# Mutating a minibinder against a fungal thioesterase-family protein

The target, a thioesterase/thiol ester dehydrase-isomerase from Pezizomycotina, or possibly one domain of it: MPYLRFSPKAGHLIEPLLTIFCQGFDHDLMSNHLQVVSATAAPKGTVTFSLTVPPTYGNRMGNLHGGAAALIFDVCTTSALAPIAKPGYWQYAGVTRQLSCSYLRPVPVGSTVTVYAEVVHAGRRVATIKGEIRDKNGNVAVTCEHLKVSIDPVGGAAPPKVGGKL

The starting binder, a 67-residue minibinder: MTMPENLEILKNNPDVEMTPERSLWLKIRVEAGKIDPELREALKRFLKKQSKRYDSEDIEEMLRKLA

Computed backbone of the complex, before any changes:
């Protein structure tokens, strides 16, 4: 699990309430389903995850929903910046300008897949990141290209709002 | 998705929440060997302070990877 589990002795802490107020659309994916397998910083930022497709991410045919695949890629391709990020350089992981997916093979609910992400190029303001979901046999099932724009502050100022110049 | 590098906040804020975003970012940087010495020591202090809050196996695994 990429997430620290609460101790049985900590049942009265307010952590669950604070977590609820900070929860986002991708909370369940990050908390309960993504497993980090490996990561590199050189020669390129890369990360590989393992994921077992939960039933709630399925379409009506029992396969990974296209929108869920896009959410998986949003998180996983953004995560490839983590090994190369440093103060003032992709420190806040940027914001999405474009995310494109190609759906090549069905991915059954309950199957365990790998999600591979690689920073193709990262400049000061723009990063291009690729992603692939491979099935248990190593076949590419879904691909992604993710274009991100940096929101790092200039001179140490607070991050700008999404899409704004600061 | 925005995934900020909020790990630096741990250097001065031992009570900050280890959100799923921070936990994921941390684990990835640990796997890539990209935790600077100051942040490493701050994370060790944070994790040891959290021993009553979080599962001891998870804390020990993270401390081992930070060693």
């Amino acid at each position: 699990m990429p997430y620290l589990r609460f101790s049985p002795k900590a049942g009265h802490l307010i952590e669950p309430l604070l977590t609820i107020f900070c929860q986002g659309f991708d909370h369940d994916l990050m908390s309960n389903h993504l497993q980090v397998v490996s990561a590199t910083a050189a020669p390129k930022g890369t990360v590989t995850f393992s994921l077992t497709v939960p039933p709630t991410y399925g379409n009506r045919m029992g396969n990974l929903h296209g929108g869920a695949a896009a959410l998986i890629f949003d998180v996983c391709t953004t995560s490839a910046l983590a090994p190369i990020a440093k103060p003032g350089y992709w420190q806040y992981a940027g914001v999405t300008r474009q995310l494109s997916c190609s759906y090549l093979r069905p991915v059954p609910v309950g199957s365990t897949v790998t999600v591979y992400a690689e920073v193709v190029h990262a400049g000061r303001r723009v990063a291009t990141i690729k992603g692939e979901i491979r099935d248990k046999n190593g076949n590419v099932a879904v691909t992604c290209e993710h274009l991100k724009v940096s929101i790092d502050p200039v001179g140490g100022a607070a991050p700008p709002k999404v899409g704004g110049k600061l | 998705m925005t995934m900020p590098e909020n790990l630096e906040i741990l250097k001065n804020n031992p009570d900050v929440e280890m959100t799923p975003e921070r936990s994921l970012w941390l684990k990835i940087r640990v796997e890539a060997g990209k935790i600077d010495p100051e942040l490493r020591e701050a994370l060790k202090r944070f994790l040891k302070k959290q021993s009553k809050r979080y599962d001891s196996e998870d804390i020990e695994e993270m401390l081992r990877k930070l060693a």

The site spans the target's helical residues H27, M30 and L81 to P83, strand residues V36 to T40, V47 and F49, and nearby loops. The binder's helix 2 lies across it, while binder residues between R53 and D58 meet the target's N-terminal stretch.

All structures here are computed, and every outcome is inferred from them without measurement. Mutations are always in the binder. Each mutant is made from the best design so far and replaces it only if predicted affinity rises.

## Helix 2 and the outlying contacts

The first mutant combines P4→A, E17→Q, L24→V and E31→P. In helix 2, L24 rests on target M30 and E31 grazes the target strand around V36; loop residues P4 and E17 make only glancing contact. Predicted affinity falls sharply, and no reliable binding pose emerges. Proline tends to break helices, making P31 a suspect, but the effects cannot be separated.

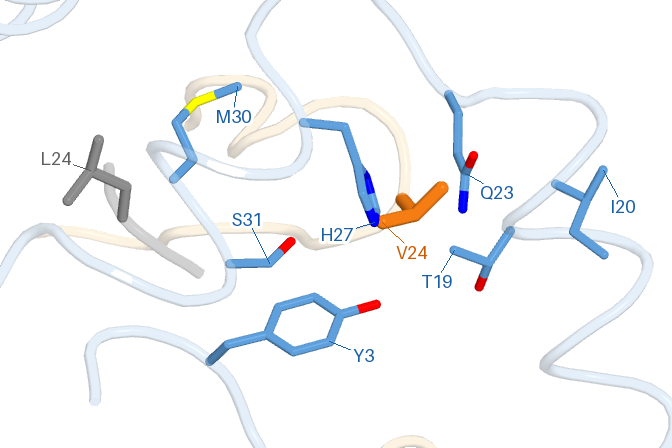
L24→V overlaid on the earlier pose near target H27, M30 and S31, with the old side chain gray, the new one orange and target residues blue. Here and below, any dashes link polar atoms that lie close in one sampled model; the text follows the consensus of the predictions, so the two can differ.

K34→R alters a helix 2 residue lying against target A41 and P83. Predicted affinity barely changes. The pose shifts, but arginine keeps both partners, suggesting that either long, basic side chain serves.

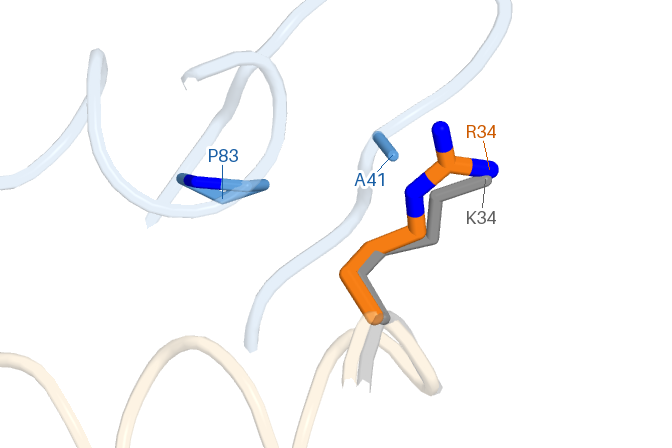
K34→R beside target A41 and P83.

I28→Y changes the helix 2 residue nestled among target V36, V47, F49, S79, A82 and P83. The result is a steep fall in predicted affinity, with no trustworthy pose. This largely nonpolar pocket probably lacks room for a phenolic ring.

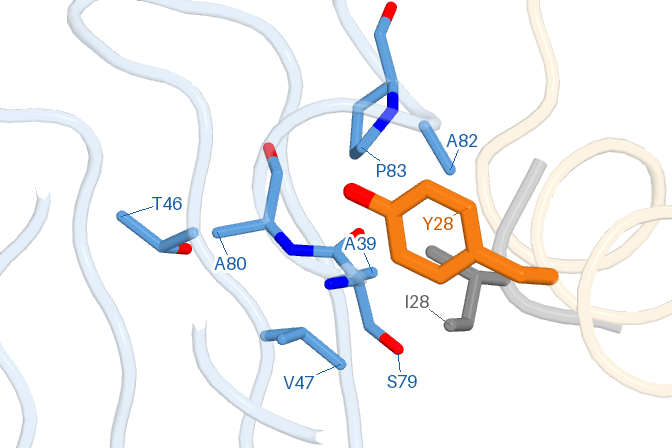
I28→Y overlaid on the earlier pose, among target V47, S79, A82 and P83.

In helix 3, R53→Y replaces a residue with a salt bridge to target E15 and a backbone hydrogen bond to target S7. Predicted affinity holds level. The pose shifts and tyrosine finds no lasting partner, so those polar bonds appear dispensable.

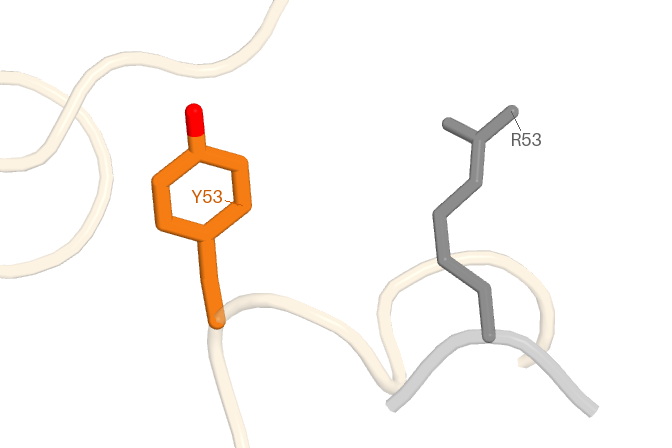
R53→Y, with the old binder overlaid on the new pose and no target residue close enough to draw.

Y54→F removes the hydroxyl from a loop residue packed against target L4, R5 and F6. This leaves predicted affinity about the same. Phenylalanine makes the same contacts, so the hydroxyl seems to add little.

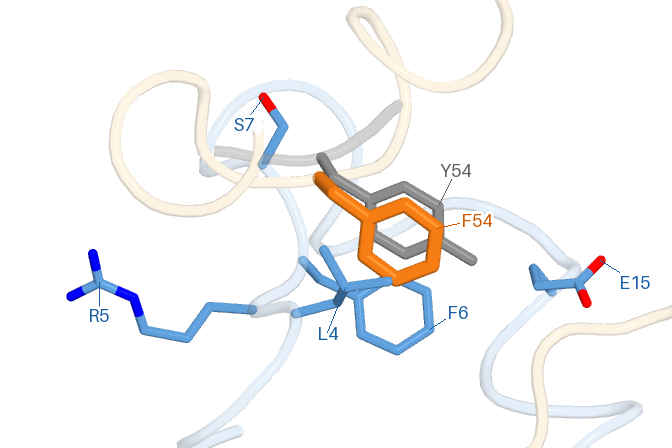
Y54→F beside target L4, R5 and F6.

Early in helix 2, P20→K replaces a proline touching target Y3 and H27. Predicted affinity drops steeply, and the binder cannot be placed with confidence. Proline suits a helix's first turn and is compact, whereas lysine may bring unwelcome length and charge.

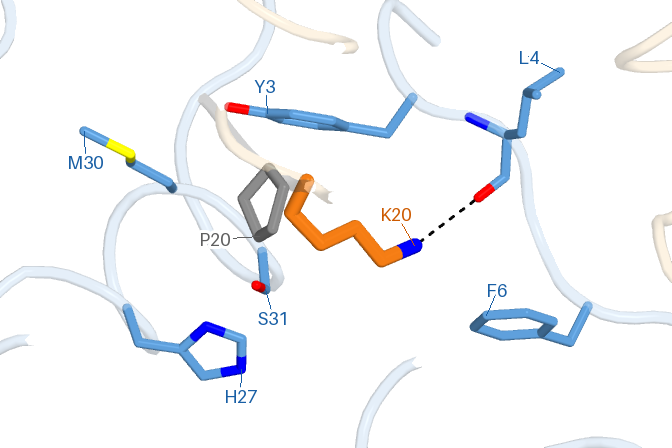
P20→K near target Y3, H27 and M30.

E17→Q now appears alone, at the loop position that skims target L18. Predicted affinity is essentially unchanged. Glutamine brushes target F6 instead, and this mutation by itself evidently does not account for the first mutant's result.

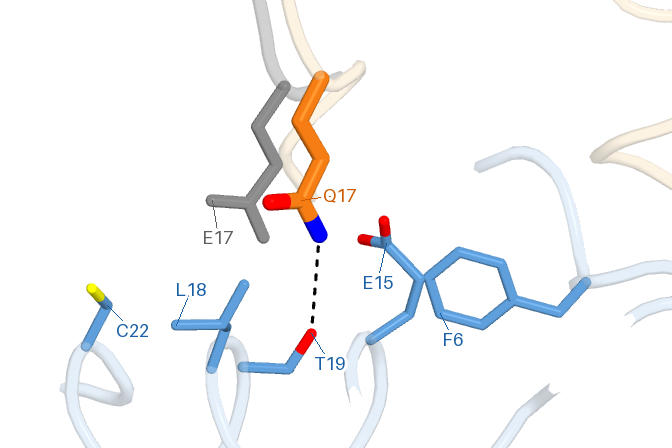
E17→Q near target F6, E15 and L18.

I59→V shortens a helix 4 residue in faint contact with target L4. Little happens to predicted affinity. Valine settles against target F6, and neighboring backbone hydrogen bonds are lost while another forms, perhaps an even trade. The starting binder remains the best design so far.

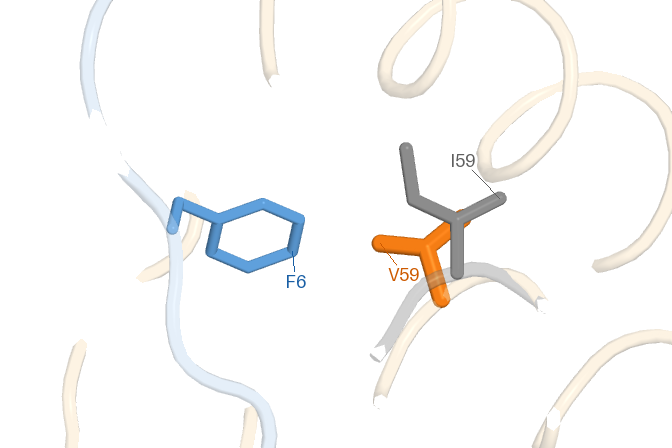
I59→V beside target F6.

## Along helix 2 and the loop before it

A32→V enlarges a helix 2 residue facing target A39, T40 and P83. Predicted affinity rises, and V32 is carried forward. Valine keeps these partners, and in the shifted pose binder E31 packs against target S38. The added methyl groups probably fill this shallow patch better.

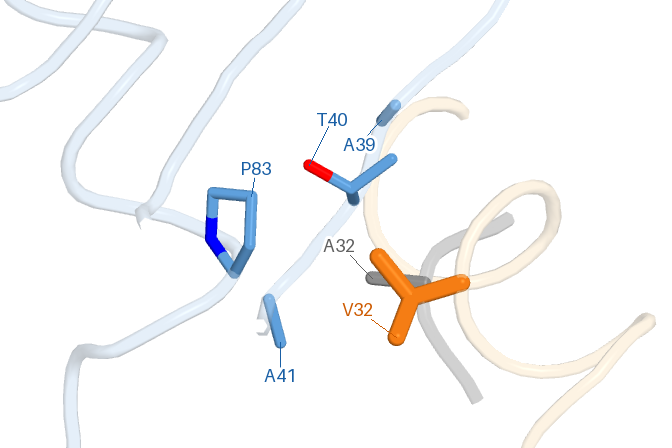
A32→V against target A39, T40 and P83.

R22→D reverses a charge in helix 2, at a position with no persistent target contact. Predicted affinity falls. Aspartate also lacks a partner, so direct contacts offer no explanation; its poor helix-forming tendency or its charge beside binder E21 may matter.

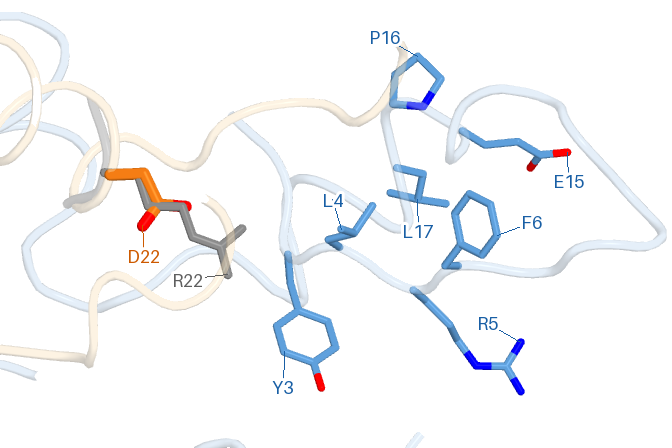
R22→D, with target Y3, L4, R5 and E15 nearby.

E17→F puts a ring on the loop residue that now rests on target Y3. Here predicted affinity declines. Phenylalanine packs against target L18, with the binder in a different pose. An exposed hydrophobic group may favor a competing, poorer arrangement.

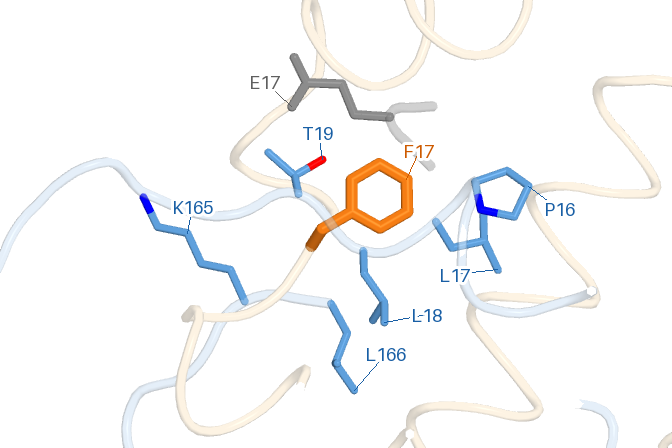
E17→F near target L17, L18 and T19, with the old binder overlaid on the new pose.

E31→I replaces the helix 2 glutamate lying on target S38 and A39. A large fall in predicted affinity follows, leaving no credible pose. Glutamate may suit this edge because it can pack with its stem while keeping its charge in water, which isoleucine cannot do.

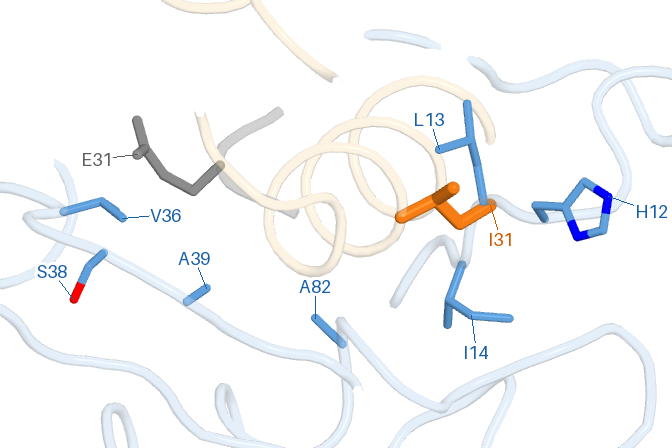
E31→I overlaid on the earlier pose, near target V36, S38 and A39.

The next mutant carries L24→F, W25→I, E31→M and F46→E. L24 contacts target M30 and F49, W25 covers target L81, A82, A85 and A93, and E31 lies on target S38 and A39; F46, in helix 3, has no stable partner on the target. Predicted affinity plunges, and no dependable pose is found. Crowding at 24, lost surface at 25, the missing glutamate at 31 or a disturbed fold could each contribute.

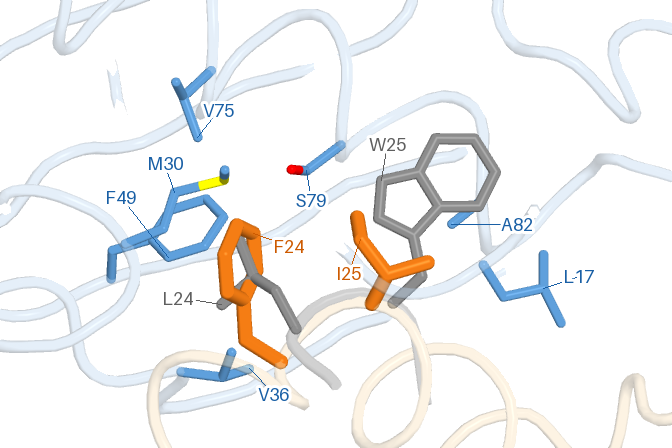
L24→F and W25→I near target M30, F49 and A82.

E17→K reverses the charge of the loop residue against target Y3. Predicted affinity stays much as it was. Lysine only grazes target Y3 and F6 in a shifted pose. With glutamate, glutamine and lysine all tolerated, polarity seems to matter more here than charge.

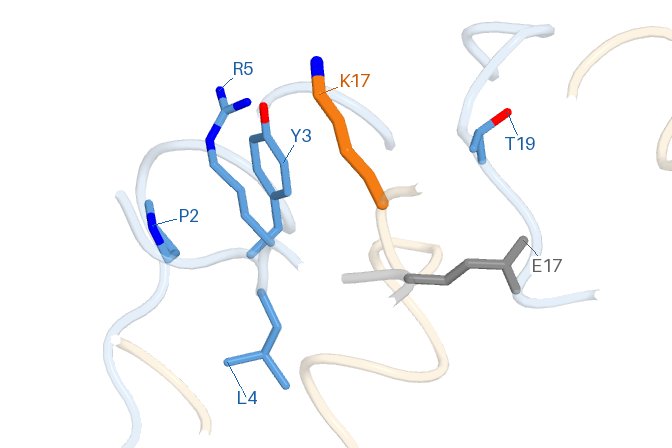
E17→K near target P2, Y3 and L4.

## Helix 4 and the middle of helix 2

E60→Q neutralizes a helix 4 residue that makes no regular contact with the target. Predicted affinity rises, so Q60 joins V32. Glutamine has no partner either, but the pose shifts: binder P20 regains contact with target H27, and binder E21 moves away from the like charge of target D26. Any benefit is probably indirect.

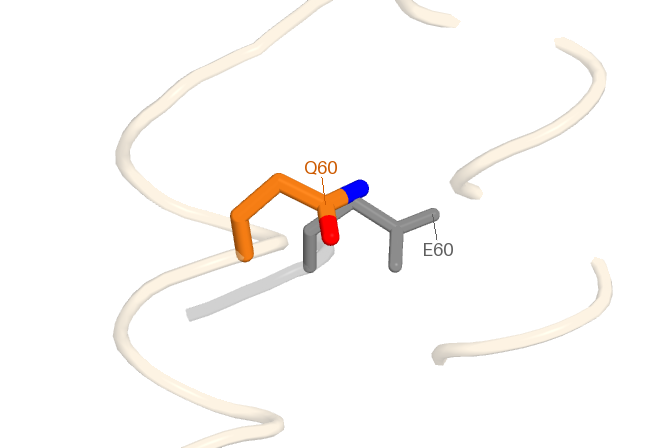
E60→Q, with no target residue close enough to draw.

D15→N, S23→I, I28→V and I35→V come together. Only I28, in the pocket around target V47, has steady target contacts; D15 lies in a loop and the others in helix 2. Predicted affinity rises, and all are kept. V28 retains target V36, V47, A82 and P83 but loses F49 and S79, while binder E21 hydrogen-bonds to target H27 and again nears target D26. The pocket apparently accepts a smaller aliphatic residue, though no single mutation can be credited.

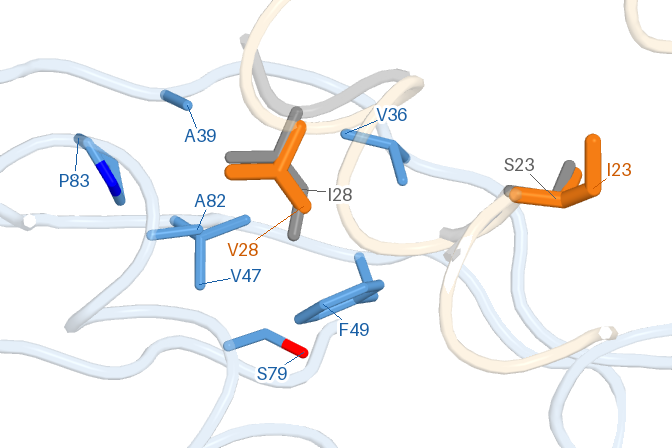
I28→V and S23→I, with target V36, V47, F49, A82 and P83.

## Helix 1 and the target loop around P87

N6→E replaces a helix 1 residue hydrogen-bonded to the backbone of target K86. Predicted affinity goes up, and E6 is retained. Glutamate has no steady partner, but in the shifted pose binder E5 packs on target P87 and Q91, and binder E8 hydrogen-bonds to that Q91. Giving up the old bond may let the helix settle better against this loop.

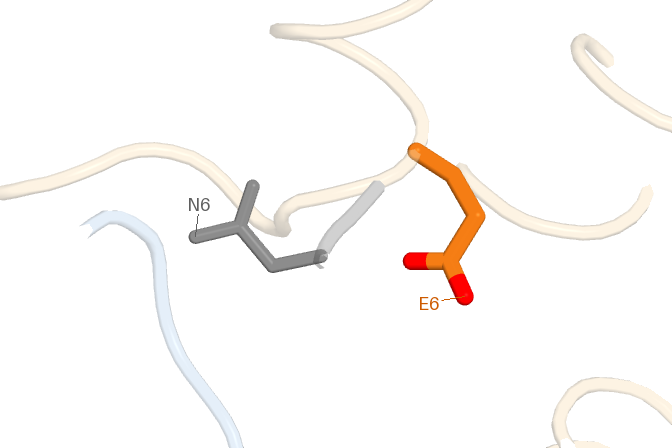
N6→E, with the old binder overlaid on the new pose and no target residue close enough to draw.

E5→D shortens the side chain now lying on target P87 and Q91. Predicted affinity falls. Aspartate keeps both partners, but the bond from binder E8 to target Q91 disappears. Holding the charge closer to the backbone may suit this spot less well.

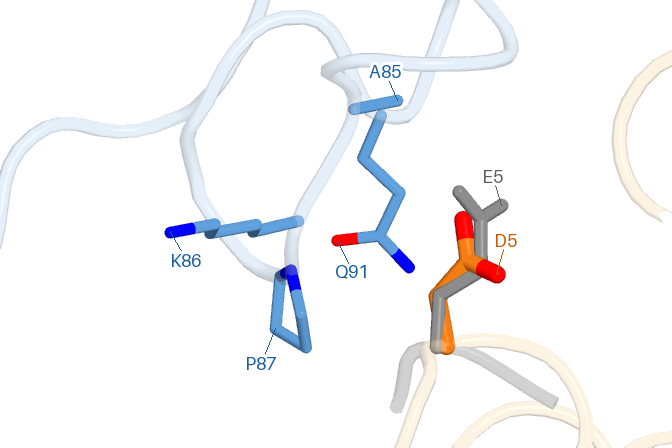
E5→D beside target K86, P87 and Q91.

Another mutant combines E5→S, E21→R, K52→R and Y54→F. E5 rests on target P87 and Q91, E21 touches target M30 close to the acidic D26, and K52 and Y54 have no lasting target contacts at this stage. Predicted affinity shows no clear change. R21 forms a salt bridge with target D26 and a hydrogen bond to the backbone of target K165, while S5 only brushes the loop and binder E8 again loses its bond. Gains and losses may cancel, or neither may matter much.

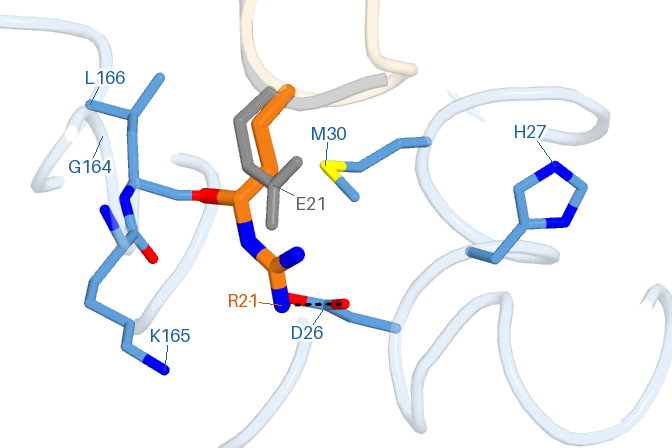
E21→R near target D26, H27, M30 and K165.

## The whole interface

The best design overall carries N6→E, D15→N, S23→I, I28→V, A32→V, I35→V and E60→Q. Its predicted affinity is far above that of the start, and its interface is modelled with confidence.

Its sequence: MTMPEELEILKNNPNVEMTPERILWLKVRVEVGKVDPELREALKRFLKKQSKRYDSEDIQEMLRKLA

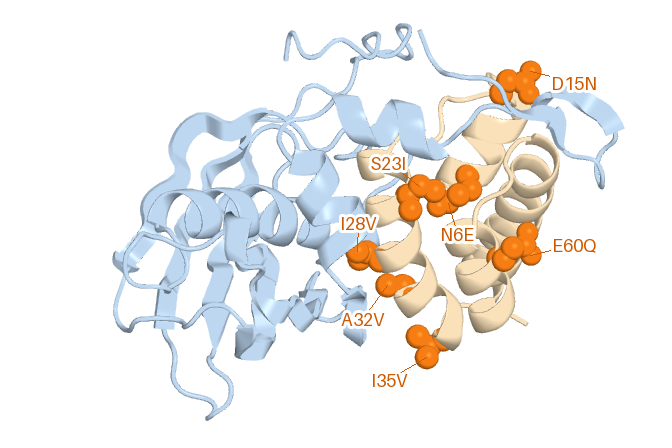
The final complex, with the target pale blue, the binder pale orange and side chains that differ from the start as orange spheres.

The predictions favor a binder that presents a mostly nonpolar helix 2. Position 28 needs valine or isoleucine for the pocket around target V36, V47, F49, A82 and P83, and position 32 prefers valine to alanine against target A39, T40 and P83. Binder P20 and L24 cover target M30, W25 lies over target L81, A82, A85 and A93, and R29 hydrogen-bonds to the target backbone, although L24, W25 and R29 are never varied alone.

At the edges, the predictions favor glutamate at binder position 31, a polar residue at 17, and helix 1 glutamates at 5 and 8 against target P87 and Q91. The initial contacts with the target's N-terminal stretch appear expendable. The substitutions to avoid are tyrosine at 28, lysine at 20, isoleucine at 31 and, less severely, phenylalanine at 17 and aspartate at 5 or 22.